Stepwise substitutions in an antibody Fv against adenylyl cyclase-associated protein 1

The target was adenylyl cyclase-associated protein 1, a protein known for regulating actin; the sequence used may be one domain of it. The site poses a mixed chemical problem. Two lysines, Lys18 and Lys20, flank Gly19 on a loop and bring positive charge. Asp37 and Glu77 bring negative charge. Between them lie greasy and aromatic surfaces (Val16, Val35, Leu56, Tyr73, Tyr102) and a polar strand segment containing Gln52 and Gln54. A binder has to satisfy the charges and cover the greasy parts at the same time.

The binder was an antibody Fv, with its chains called VH and VL. Each chain is numbered sequentially as shown.

Target sequence: MNNVVYMFNCVNSTVVVKGKLNSVFMDSCKKSSVVFDSLVSSVEFVNCQSVQMQVLGKVPTISIDKTDGCQMYLSPESLDVEIVSSKSSEMNVLVPKGNGDYAEYPIPEQFKTTVAKSGLSTTVIESKG

Starting design: VH: EVKLEESGGGLVQPGGSMKLSCAASGFTSSFYFMDWVRQSPEKGLEWVAEILWAPLAIAIHYAESVKGRFTVSRDDSKSSVYLQMNSLRAEDTGIYYCSGRTFDYWGQGTLVTVSA VL: QVVLTQSPGIMSASPGEKVTITCSASSSSSNMYWFQQKPGTSPKLWIYSTSNLASGVPARFRGSGSGTSYSLTISRMEAEDAATYYCQQISSTSVTFGGGTKLEIK

Predicted complex (target, then binder):
């Protein structure tokens, strides 16, 4: 329950975490990457810029906060991952195609909020390309 | 269900060479850590090598006892990992396992005997 | 170059007895892994990251330790627990196993 990897103020760094752990954190990292196997709980990014992750096994939750530029390479075992983001931009999820390639999907960053009978109604705005 | 199957073991003379194969099936990911571990009555379990070859990272390392003599490689198109063993010694004798996902999965092992 | 020393090398325990197997590291370690192996089979991951049970491992097993001293404990020995147990340390460039502890049922 107590095994955590914490990356702080890393720049131009790539960290490979071997073994099953509880959590991985990136805090205030720039142009850095983390590769890890399976996590019991989560990987979290706070105050990062231009970071990347790759999960090789299973991760239940990805949390992204105050982060600009986050590339998330998923594994087939992690396609049910929950991704929670706040105050963040340029987030992309890479989903394996099974041939070594990935399909890239951006996480929405634009929302429309209107007043409704029970309070507020918020929907995602997607641009037609 | 994940399965790993080693092959290629057998009898070899000191100084000889041998190539082991590990075929993976049931894995839904193309990128994971693979390790070779050997076992003998005298030394128990002994880690030999690791390989990760993924878009964000390459990790290849060897135990000191085999560095320079053994080479690990992988062929993702065949879902296989290989261990090329050169300049074999009597102390390399043992059952060789491949292991995946950082020791979560193990094959059944293949026996390598180095004897004159 | 970390050396893991397991103690004891061989031990016996009666059903219901508490069992403790120790693993000493030659230098401070951040975590310890444990494997169970029965004759004629491959090792199985038993405890990861010092104290977490692998899937399917009975709750009577417990891992603990820090620094240079780690242990695997069985609160109440059962016949199916007879096996050889190996500790393991993983570093960024290497992996080391202990010499093993053979646990037998009386």
């Amino acid at each position: 329950m107590n095994n955590v990897v914490y990356m702080f103020n890393c720049v131009n760094s790539t960290v490979v975490v071997k073994g099953k752990l509880n959590s991985v954190f990136m805090d205030s990292c720039k142009k850095s990457s983390v590769v890890f196997d399976s996590l019991v709980s989560s990987v979290e990014f706070v105050n990062c810029q231009s970071v990347q992750m790759q999960v090789l096994g299973k991760v239940p939750t990805i949390s992204i906060d105050k982060t600009d530029g986050c590339q998330m390479y998923l594994s087939p075992e992690s396609l049910d991952v929950e991704i929670v983001s706040s105050k963040s931009s340029e987030m992309n999820v890479l989903v394996p195609k099974g041939n070594g390639d990935y399909a890239e999907y951006p996480i929405p960053e634009q929302f429309k909020t209107t007043v409704a009978k029970s309070g507020l109604s918020t929907t995602v705005i997607e641009s037609k390309g | 269900e994940v399965k790993l199957e080693e092959s290629g073991g057998g009898l070899v003379q000191p100084g000889g060479s041998m190539k082991l194969s590990c075929a993976a099936s049931g894995f839904t990911s193309s990128f994971y850590f693979m390790d070779w571990v050997r076992q003998s009555p005298e030394k128990g379990l002994e880690w030999v090598a690791e390989i990760l070859w993924a878009p964000l990272a390459i990790a290849i390392h060897y135990a000191e006892s085999v560095k320079g003599r053994f080479t690990v490689s992988r062929d993702d198109s065949k879902s296989s990992v290989y261990l090329q063993m050169n300049s074999l010694r009597a102390e390399d004798t043992g059952i060789y396992y491949c292991s995946g996902r950082t020791f979560d999965y193990w094959g059944q092992g293949t026996l390598v005997t180095v004897s004159a | 170059q970390v050396v893991l020393t397991q103690s004891p090398g061989i031990m016996s325990a009666s059903p219901g007895e508490k069992v403790t197997i120790t693993c000493s590291a030659s230098s401070s370690s951040s975590n310890m892994y444990w494997f169970q192996q029965k004759p004629g089979t491959s090792p199985k991951l038993w405890i990861y990251s010092t104290s977490n049970l692998a899937s399917g491992v009975p709750a009577r097993f417990r891992g603990s330790g820090s620094g240079t001293s780690y242990s695997l404990t069985i609160s109440r020995m059962e016949a199916e627990d007879a096996a050889t147990y190996y500790c393991q340390q993983i570093s960024s460039t290497s992996v080391t196993f202990g010499g093993g502890t053979k646990l037998e049922i009386k």

In the starting model, VH supplied most of the contacts. Asp35 and Glu50 formed salt bridges with target Lys18, Phe33 covered Val16, Lys18 and Leu56, and Leu56 of VH sat against Val35, Gln52, Met53, Gln54 and Tyr73. VL reached Asn3, Lys18 and Lys20.

Structures and outcomes alike are computed, not measured: they reflect how favorably a model judged each interface, and whether any of these designs really binds is unknown.

1. Step 1 placed lysine in place of VH Asp35, in CDR-H1. The aspartate had formed a salt bridge with target Lys18. Predicted affinity decreased sharply, and the starting design remained the best design so far. Lys35 found no lasting partner on the target, and nearby VH Phe33 and Thr102 lost some of their contacts. The likely reason is charge: a lysine facing a lysine repels where the aspartate attracted.

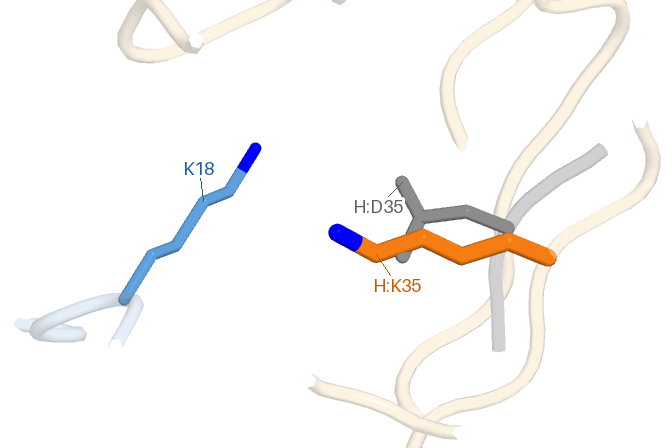
Lysine in place of VH Asp35 near target Lys18, with the old side chain in gray, the new one in orange and the target in blue. In every panel, a dashed line is a polar contact in that particular model; the text goes by what most predictions agree on, which may be fewer bonds.

2. Step 2 made two substitutions: asparagine in place of VH Phe31, in CDR-H1, and serine in place of VL Asn31, in CDR-L1. Phe31 had only faint contact with target Gln54, Leu56 and Tyr102, while VL Asn31 hydrogen-bonded to target Asn3. Predicted binding was improved, and both changes were carried forward. VH Asn31 now hydrogen-bonded to Tyr102, VL Ser31 kept only slight contact with Asn3, and VH Asp104 gained a salt bridge with Lys20. A polar side chain probably suited the spot near Tyr102 better than a loosely placed phenylalanine, but this step alone could not divide the gain between the two changes.

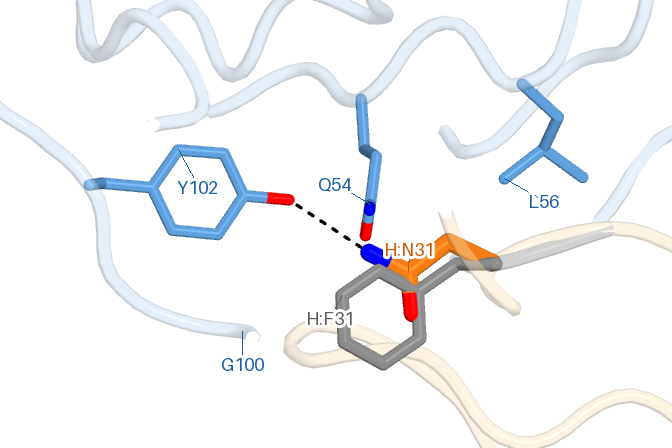
Asparagine in place of VH Phe31, with target Gln54, Leu56, Gly100 and Tyr102.

3. Step 3 tested valine in place of VL Ser29, in CDR-L1. The serine had no lasting contact with the target. Predicted binding was unchanged, so the substitution was not kept. Val29 did not reach the target either, which probably explains why swapping a polar side chain for a greasy one made no difference.

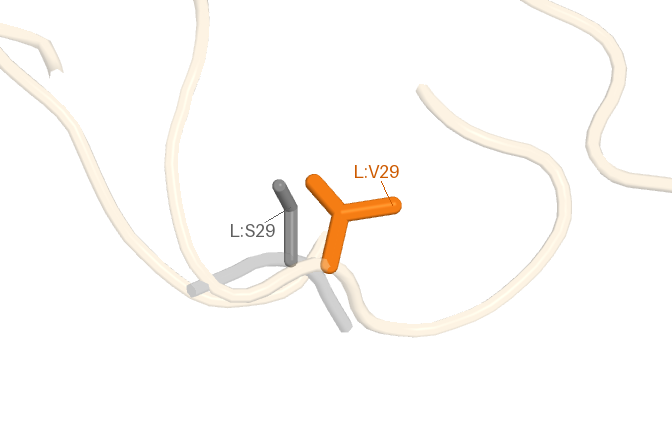
Valine in place of VL Ser29, with no target residue close enough to be drawn.

4. Step 4 put valine in place of VL Tyr33, in CDR-L1. The tyrosine had rested against target Gly19, and its side chain had hydrogen-bonded to the backbone of Lys20. Predicted affinity stayed about the same, and the best design so far stood. Val33 made no lasting contact, and VL Ser49 lost its own hydrogen bond to the Lys20 backbone, while VL Ser30 gained one to Asn3. That new bond may have offset part of the loss; the contacts alone do not settle it.

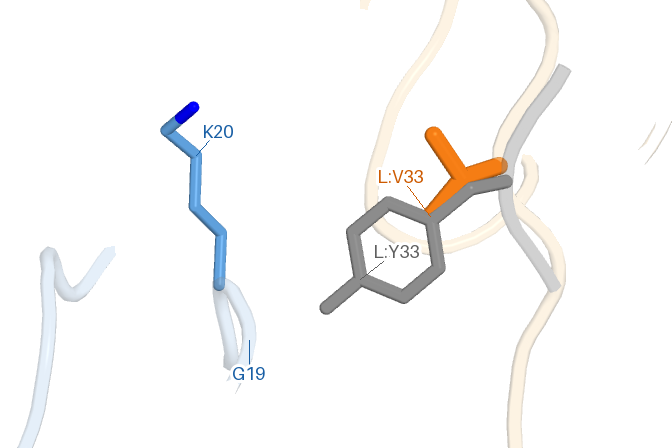
Valine in place of VL Tyr33, with target Gly19 and Lys20.

5. Step 5 introduced tryptophan in place of VH Leu56, in CDR-H2. The leucine had lain against target Val35, Gln52, Met53, Gln54 and Tyr73, and its backbone had hydrogen-bonded to Gln54. This brought a large drop in predicted affinity, and the leucine was retained. Trp56 still covered the same residues and added Ser33, but the backbone hydrogen bond was gone, and neighboring VH Pro55 lost its contact with Tyr73. The bulk of tryptophan was probably too much for this position, even though it touched more of the surface.

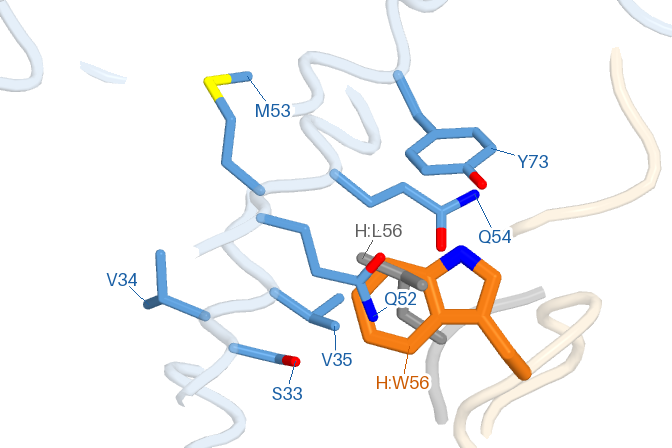
Tryptophan in place of VH Leu56, with target Ser33, Val34, Val35, Gln52, Met53, Gln54 and Tyr73.

6. Step 6 replaced VH Asn31, the residue introduced in step 2, with methionine. The asparagine had hydrogen-bonded to target Tyr102. Predicted binding was reduced, and Asn31 stayed in the best design so far. Met31 lay against Tyr102 without a hydrogen bond, and VH Leu56 lost its backbone hydrogen bond to Gln54. Methionine cannot replace the polar interaction that asparagine offered, which is the probable reason.

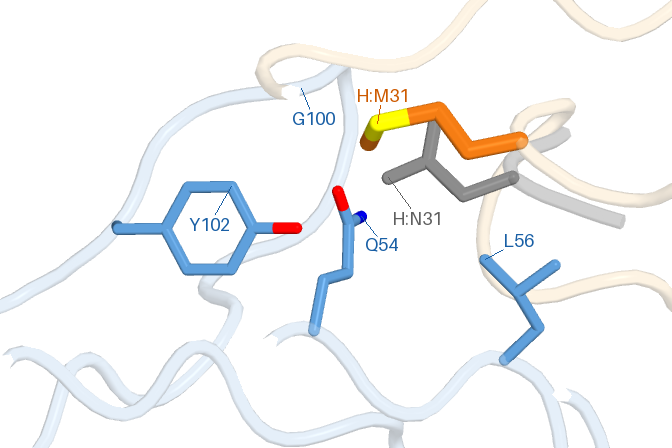
Methionine in place of VH Asn31, with target Gln54, Leu56, Gly100 and Tyr102.

7. Step 7 tried arginine in place of VL Ser49, in CDR-L2. The serine side chain had hydrogen-bonded to the backbone of target Lys20. Predicted affinity decreased, and the change was dropped. Arg49 in fact made more contacts of its own, with hydrogen bonds to the backbones of Lys18 and Lys20 and a touch on Leu21. Elsewhere, however, the salt bridge from VH Asp35 to Lys18 disappeared, as did contacts made by VH Thr28 and Arg101. Adding positive charge beside two lysines was probably unfavorable.

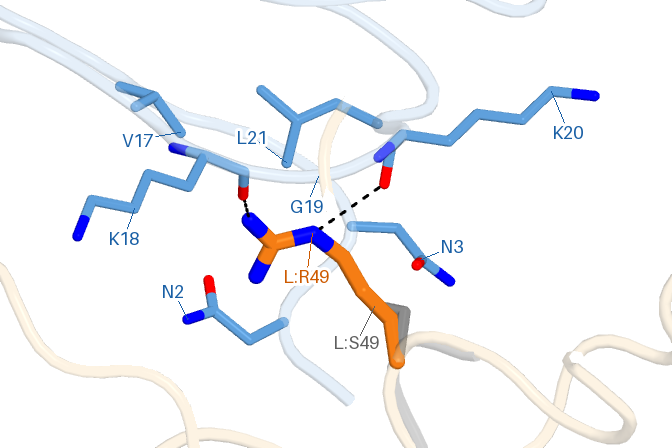
Arginine in place of VL Ser49, the old binder laid onto the new pose, with target residues Asn2, Asn3 and Val17 to Leu21.

8. Step 8 paired leucine in place of VH Phe33, in CDR-H1, with isoleucine in place of VL Thr50, in CDR-L2. Phe33 had covered target Val16, Lys18 and Leu56; Thr50 had no lasting contact. Predicted binding was greatly reduced, and neither substitution was kept. The modelled binder shifted on the target. Leu33 kept only a light touch on Leu56, Ile50 only brushed Asn3, and both the Asp35 salt bridge to Lys18 and the Asn31 hydrogen bond to Tyr102 were lost. Leucine, smaller and not aromatic, probably filled the space of phenylalanine poorly, though the pair left the share of each change open.

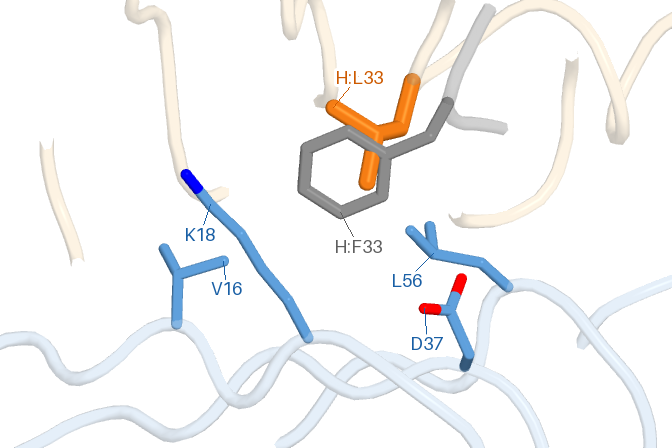
Leucine in place of VH Phe33, with target Val16, Lys18, Asp37 and Leu56.

9. Step 9 combined phenylalanine in place of VH Leu56 with asparagine in place of VL Ser49. The leucine had made the broad contact and backbone hydrogen bond described in step 5, and the serine had hydrogen-bonded to the Lys20 backbone. Predicted affinity decreased, and the best design so far was unchanged. Phe56 touched the same residues plus Ser33 but lost the backbone bond to Gln54. Asn49 touched Asn3 and Lys20 without the serine's hydrogen bond. Losing both bonds may account for the result, but the two changes cannot be separated.

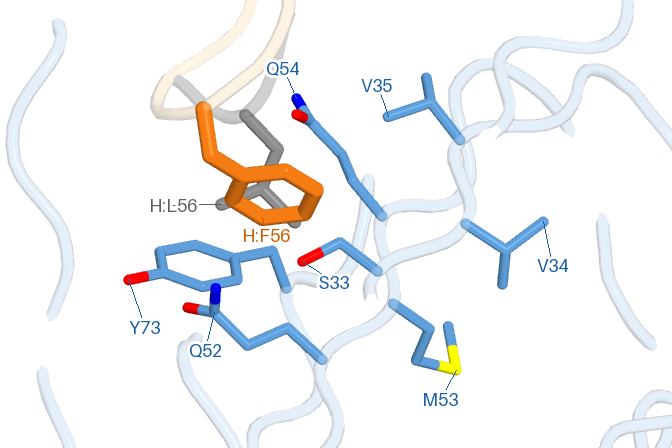
Phenylalanine in place of VH Leu56, with target Ser33, Val34, Val35, Gln52, Met53, Gln54 and Tyr73.

10. Step 10 substituted methionine in place of VH Phe33, with no other change. The phenylalanine had covered target Val16, Lys18 and Leu56. The result was a severe decrease in predicted affinity, so Phe33 was retained. Met33 touched only Leu56, and the salt bridge between Asp35 and Lys18 was lost again. Methionine is greasy but not aromatic, and it probably could not supply the broad, flat surface that phenylalanine gave here.

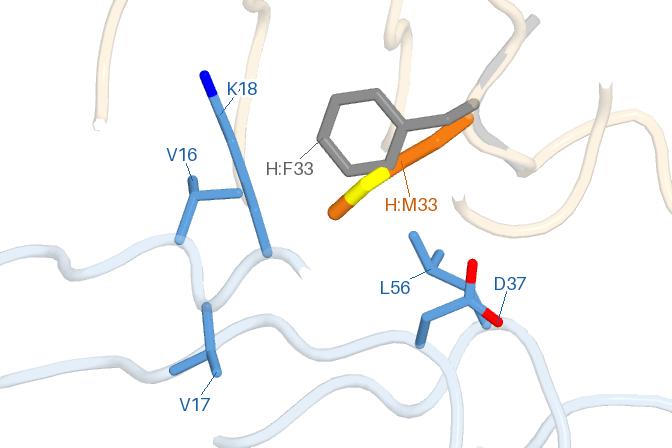
Methionine in place of VH Phe33, with target Val16, Val17, Lys18, Asp37 and Leu56.

11. Step 11 placed arginine in place of VH Ala54, in CDR-H2. The alanine had made only marginal contact with target Gln54 and Leu56. Predicted binding was much reduced, and the alanine stayed. The model did not settle on a trustworthy arrangement for this variant, so its contacts cannot be read. A long, charged side chain may simply have been too large for a spot that had held an alanine.

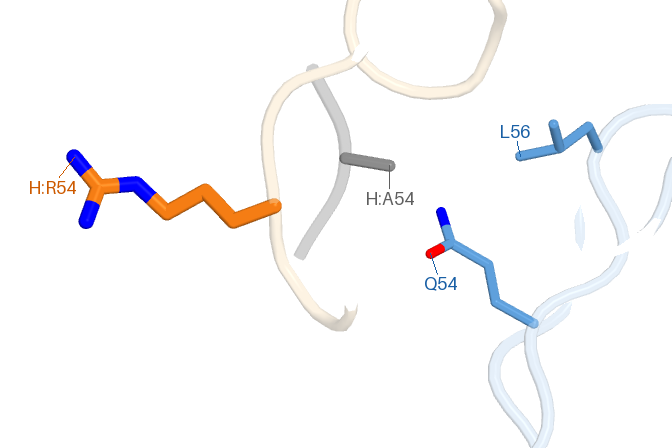
Arginine in place of VH Ala54, with target Gln54 and Leu56.

12. Step 12 made two VL substitutions: aspartate in place of Tyr48, a framework residue, and serine in place of Ile90, in CDR-L3. Tyr48 had rested on target Lys20, and Ile90 on Lys18. Predicted affinity fell far below that of the best design so far, which was left as it was. Asp48 did gain a salt bridge with Lys20, but Ser90 hardly met Lys18, and VH lost both the Asp35 salt bridge and the Leu56 backbone hydrogen bond. One new salt bridge apparently did not make up for the greasy surface and other bonds lost; which substitution did more harm is unknown.

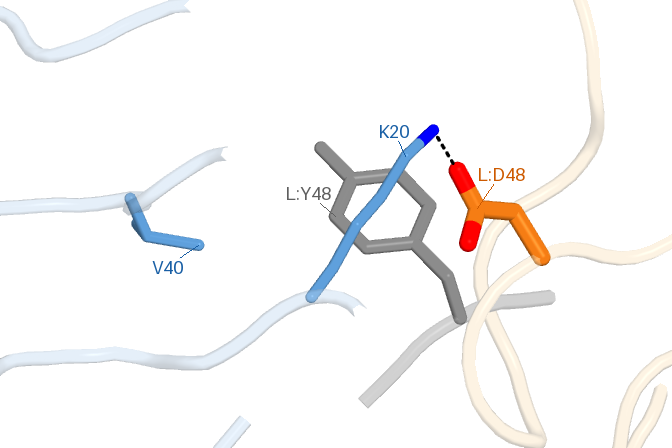
Aspartate in place of VL Tyr48, with target Lys20 and Val40.

13. Step 13 tested lysine in place of VL Ser31, the serine introduced in step 2. That serine had made only slight contact with target Asn3. Predicted binding was heavily reduced, and Ser31 was kept. Lys31 made fuller contact with Asn3, yet VH lost the Asp35 salt bridge to Lys18 and a contact between Thr102 and Asp37. As with Arg49 in step 7, extra positive charge near the target's lysines is the likely problem.

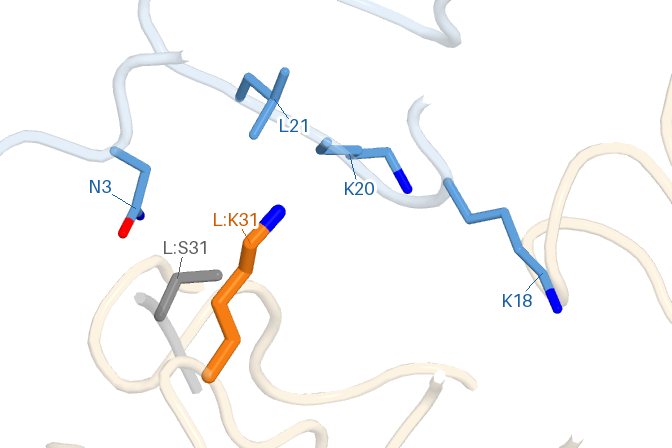
Lysine in place of VL Ser31, with target Asn3, Lys18, Lys20 and Leu21.

14. Step 14 returned to VH position 54, with valine in place of Ala54. The alanine had only grazed target Gln54 and Leu56. Predicted affinity increased, and Val54 was carried forward into a new best design so far. Val54 now sat firmly against Gln54, with no other listed change in contacts. A modest increase in greasy size probably filled space that alanine had left open.

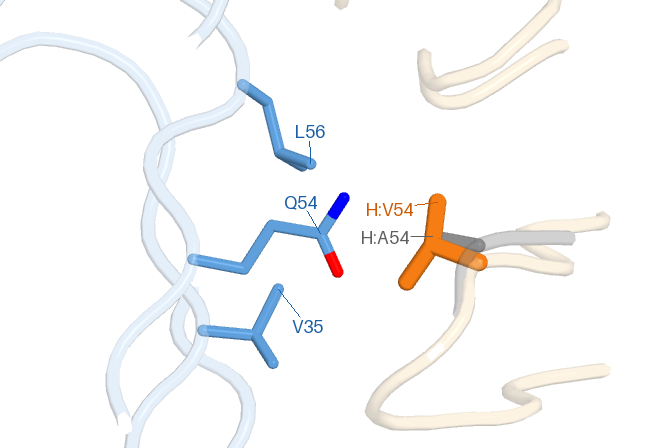
Valine in place of VH Ala54, with target Val35, Gln54 and Leu56.

15. Step 15 put phenylalanine in place of VH Asn31, restoring the residue of the starting design at that position. The asparagine had hydrogen-bonded to target Tyr102. Predicted binding was strongly reduced, and Asn31 remained. Phe31 made no lasting contact. VH Tyr32 lost its hydrogen bond to Glu77 and Asp35 its salt bridge to Lys18, although Arg101 gained a salt bridge with Asp37. Losing the polar partner for Tyr102 is the likeliest cause, and the result supports Asn31 as a contributor to the gain in step 2.

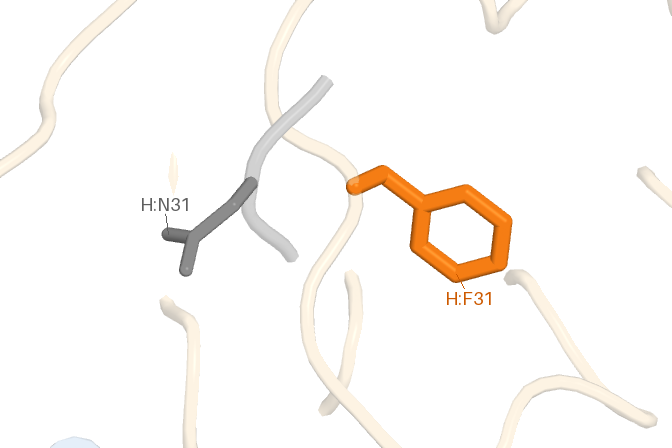
Phenylalanine in place of VH Asn31, the old binder laid onto the new pose, with no target residue close enough to be drawn.

16. Step 16 combined two VL substitutions: glutamine in place of Tyr33 and leucine in place of Asn52, in CDR-L2. The Tyr33 side chain had hydrogen-bonded to the backbone of target Lys20; Asn52 had no lasting contact. Predicted affinity was essentially unchanged, and neither was adopted. Gln33 made no lasting contact and Leu52 only skimmed Val40. Together with step 4, this suggests that the tyrosine's hydrogen bond contributed little.

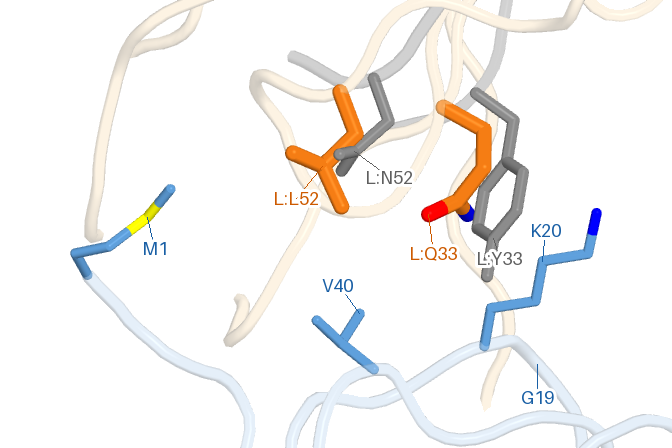
Glutamine in place of VL Tyr33 and leucine in place of VL Asn52, with target Met1, Gly19, Lys20 and Val40.

The overall best was the design from step 14. It differed from the start by VH Asn31, VH Val54 and VL Ser31, and its predicted affinity was far higher than that of the starting design.

Final design: VH: EVKLEESGGGLVQPGGSMKLSCAASGFTSSNYFMDWVRQSPEKGLEWVAEILWVPLAIAIHYAESVKGRFTVSRDDSKSSVYLQMNSLRAEDTGIYYCSGRTFDYWGQGTLVTVSA VL: QVVLTQSPGIMSASPGEKVTITCSASSSSSSMYWFQQKPGTSPKLWIYSTSNLASGVPARFRGSGSGTSYSLTISRMEAEDAATYYCQQISSTSVTFGGGTKLEIK

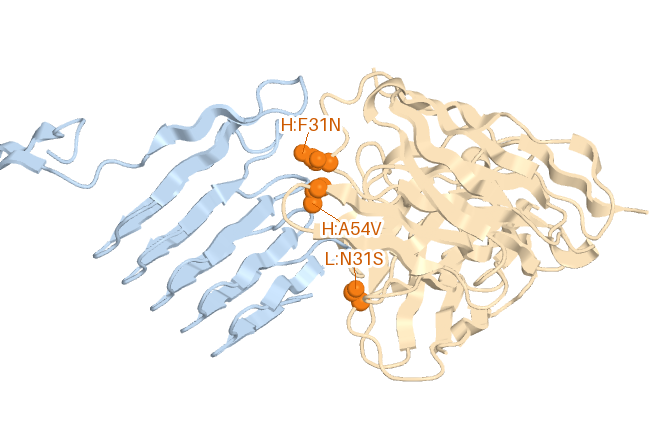
The whole final complex, target in pale blue and binder in pale orange, with the side chains that differ from the start as orange spheres.

What this target wants from a binder

The predictions favored an interface carried mainly by VH. At position 35 they favored a negative charge facing Lys18; lysine there was strongly disfavored, and the aspartate's salt bridge was also missing from many of the weaker variants. Glu50 faced the same lysine but was never varied. Position 33 favored phenylalanine: methionine alone was much worse, as was leucine alongside a second change. Position 31 favored asparagine, a small polar partner for Tyr102, over methionine or phenylalanine.

Position 56 favored leucine. Tryptophan was much worse, and phenylalanine was worse in a pair, although both touched more of the target, so more contact did not mean better predicted binding. Position 54 favored a modest greasy side chain, with valine ahead of alanine and arginine strongly disfavored.

In VL, the predictions disfavored new positive charge at positions 31 and 49, near Lys18 and Lys20. Serine served at both, though its own share of the gain at position 31 was never isolated. Tyr48 and Ile90 look worth keeping, but they were only changed together. Positions 29 and 33 tolerated change, and position 52 appeared to as well, though it was tested only in a pair; such positions offer freedom rather than an obvious route to stronger predicted binding.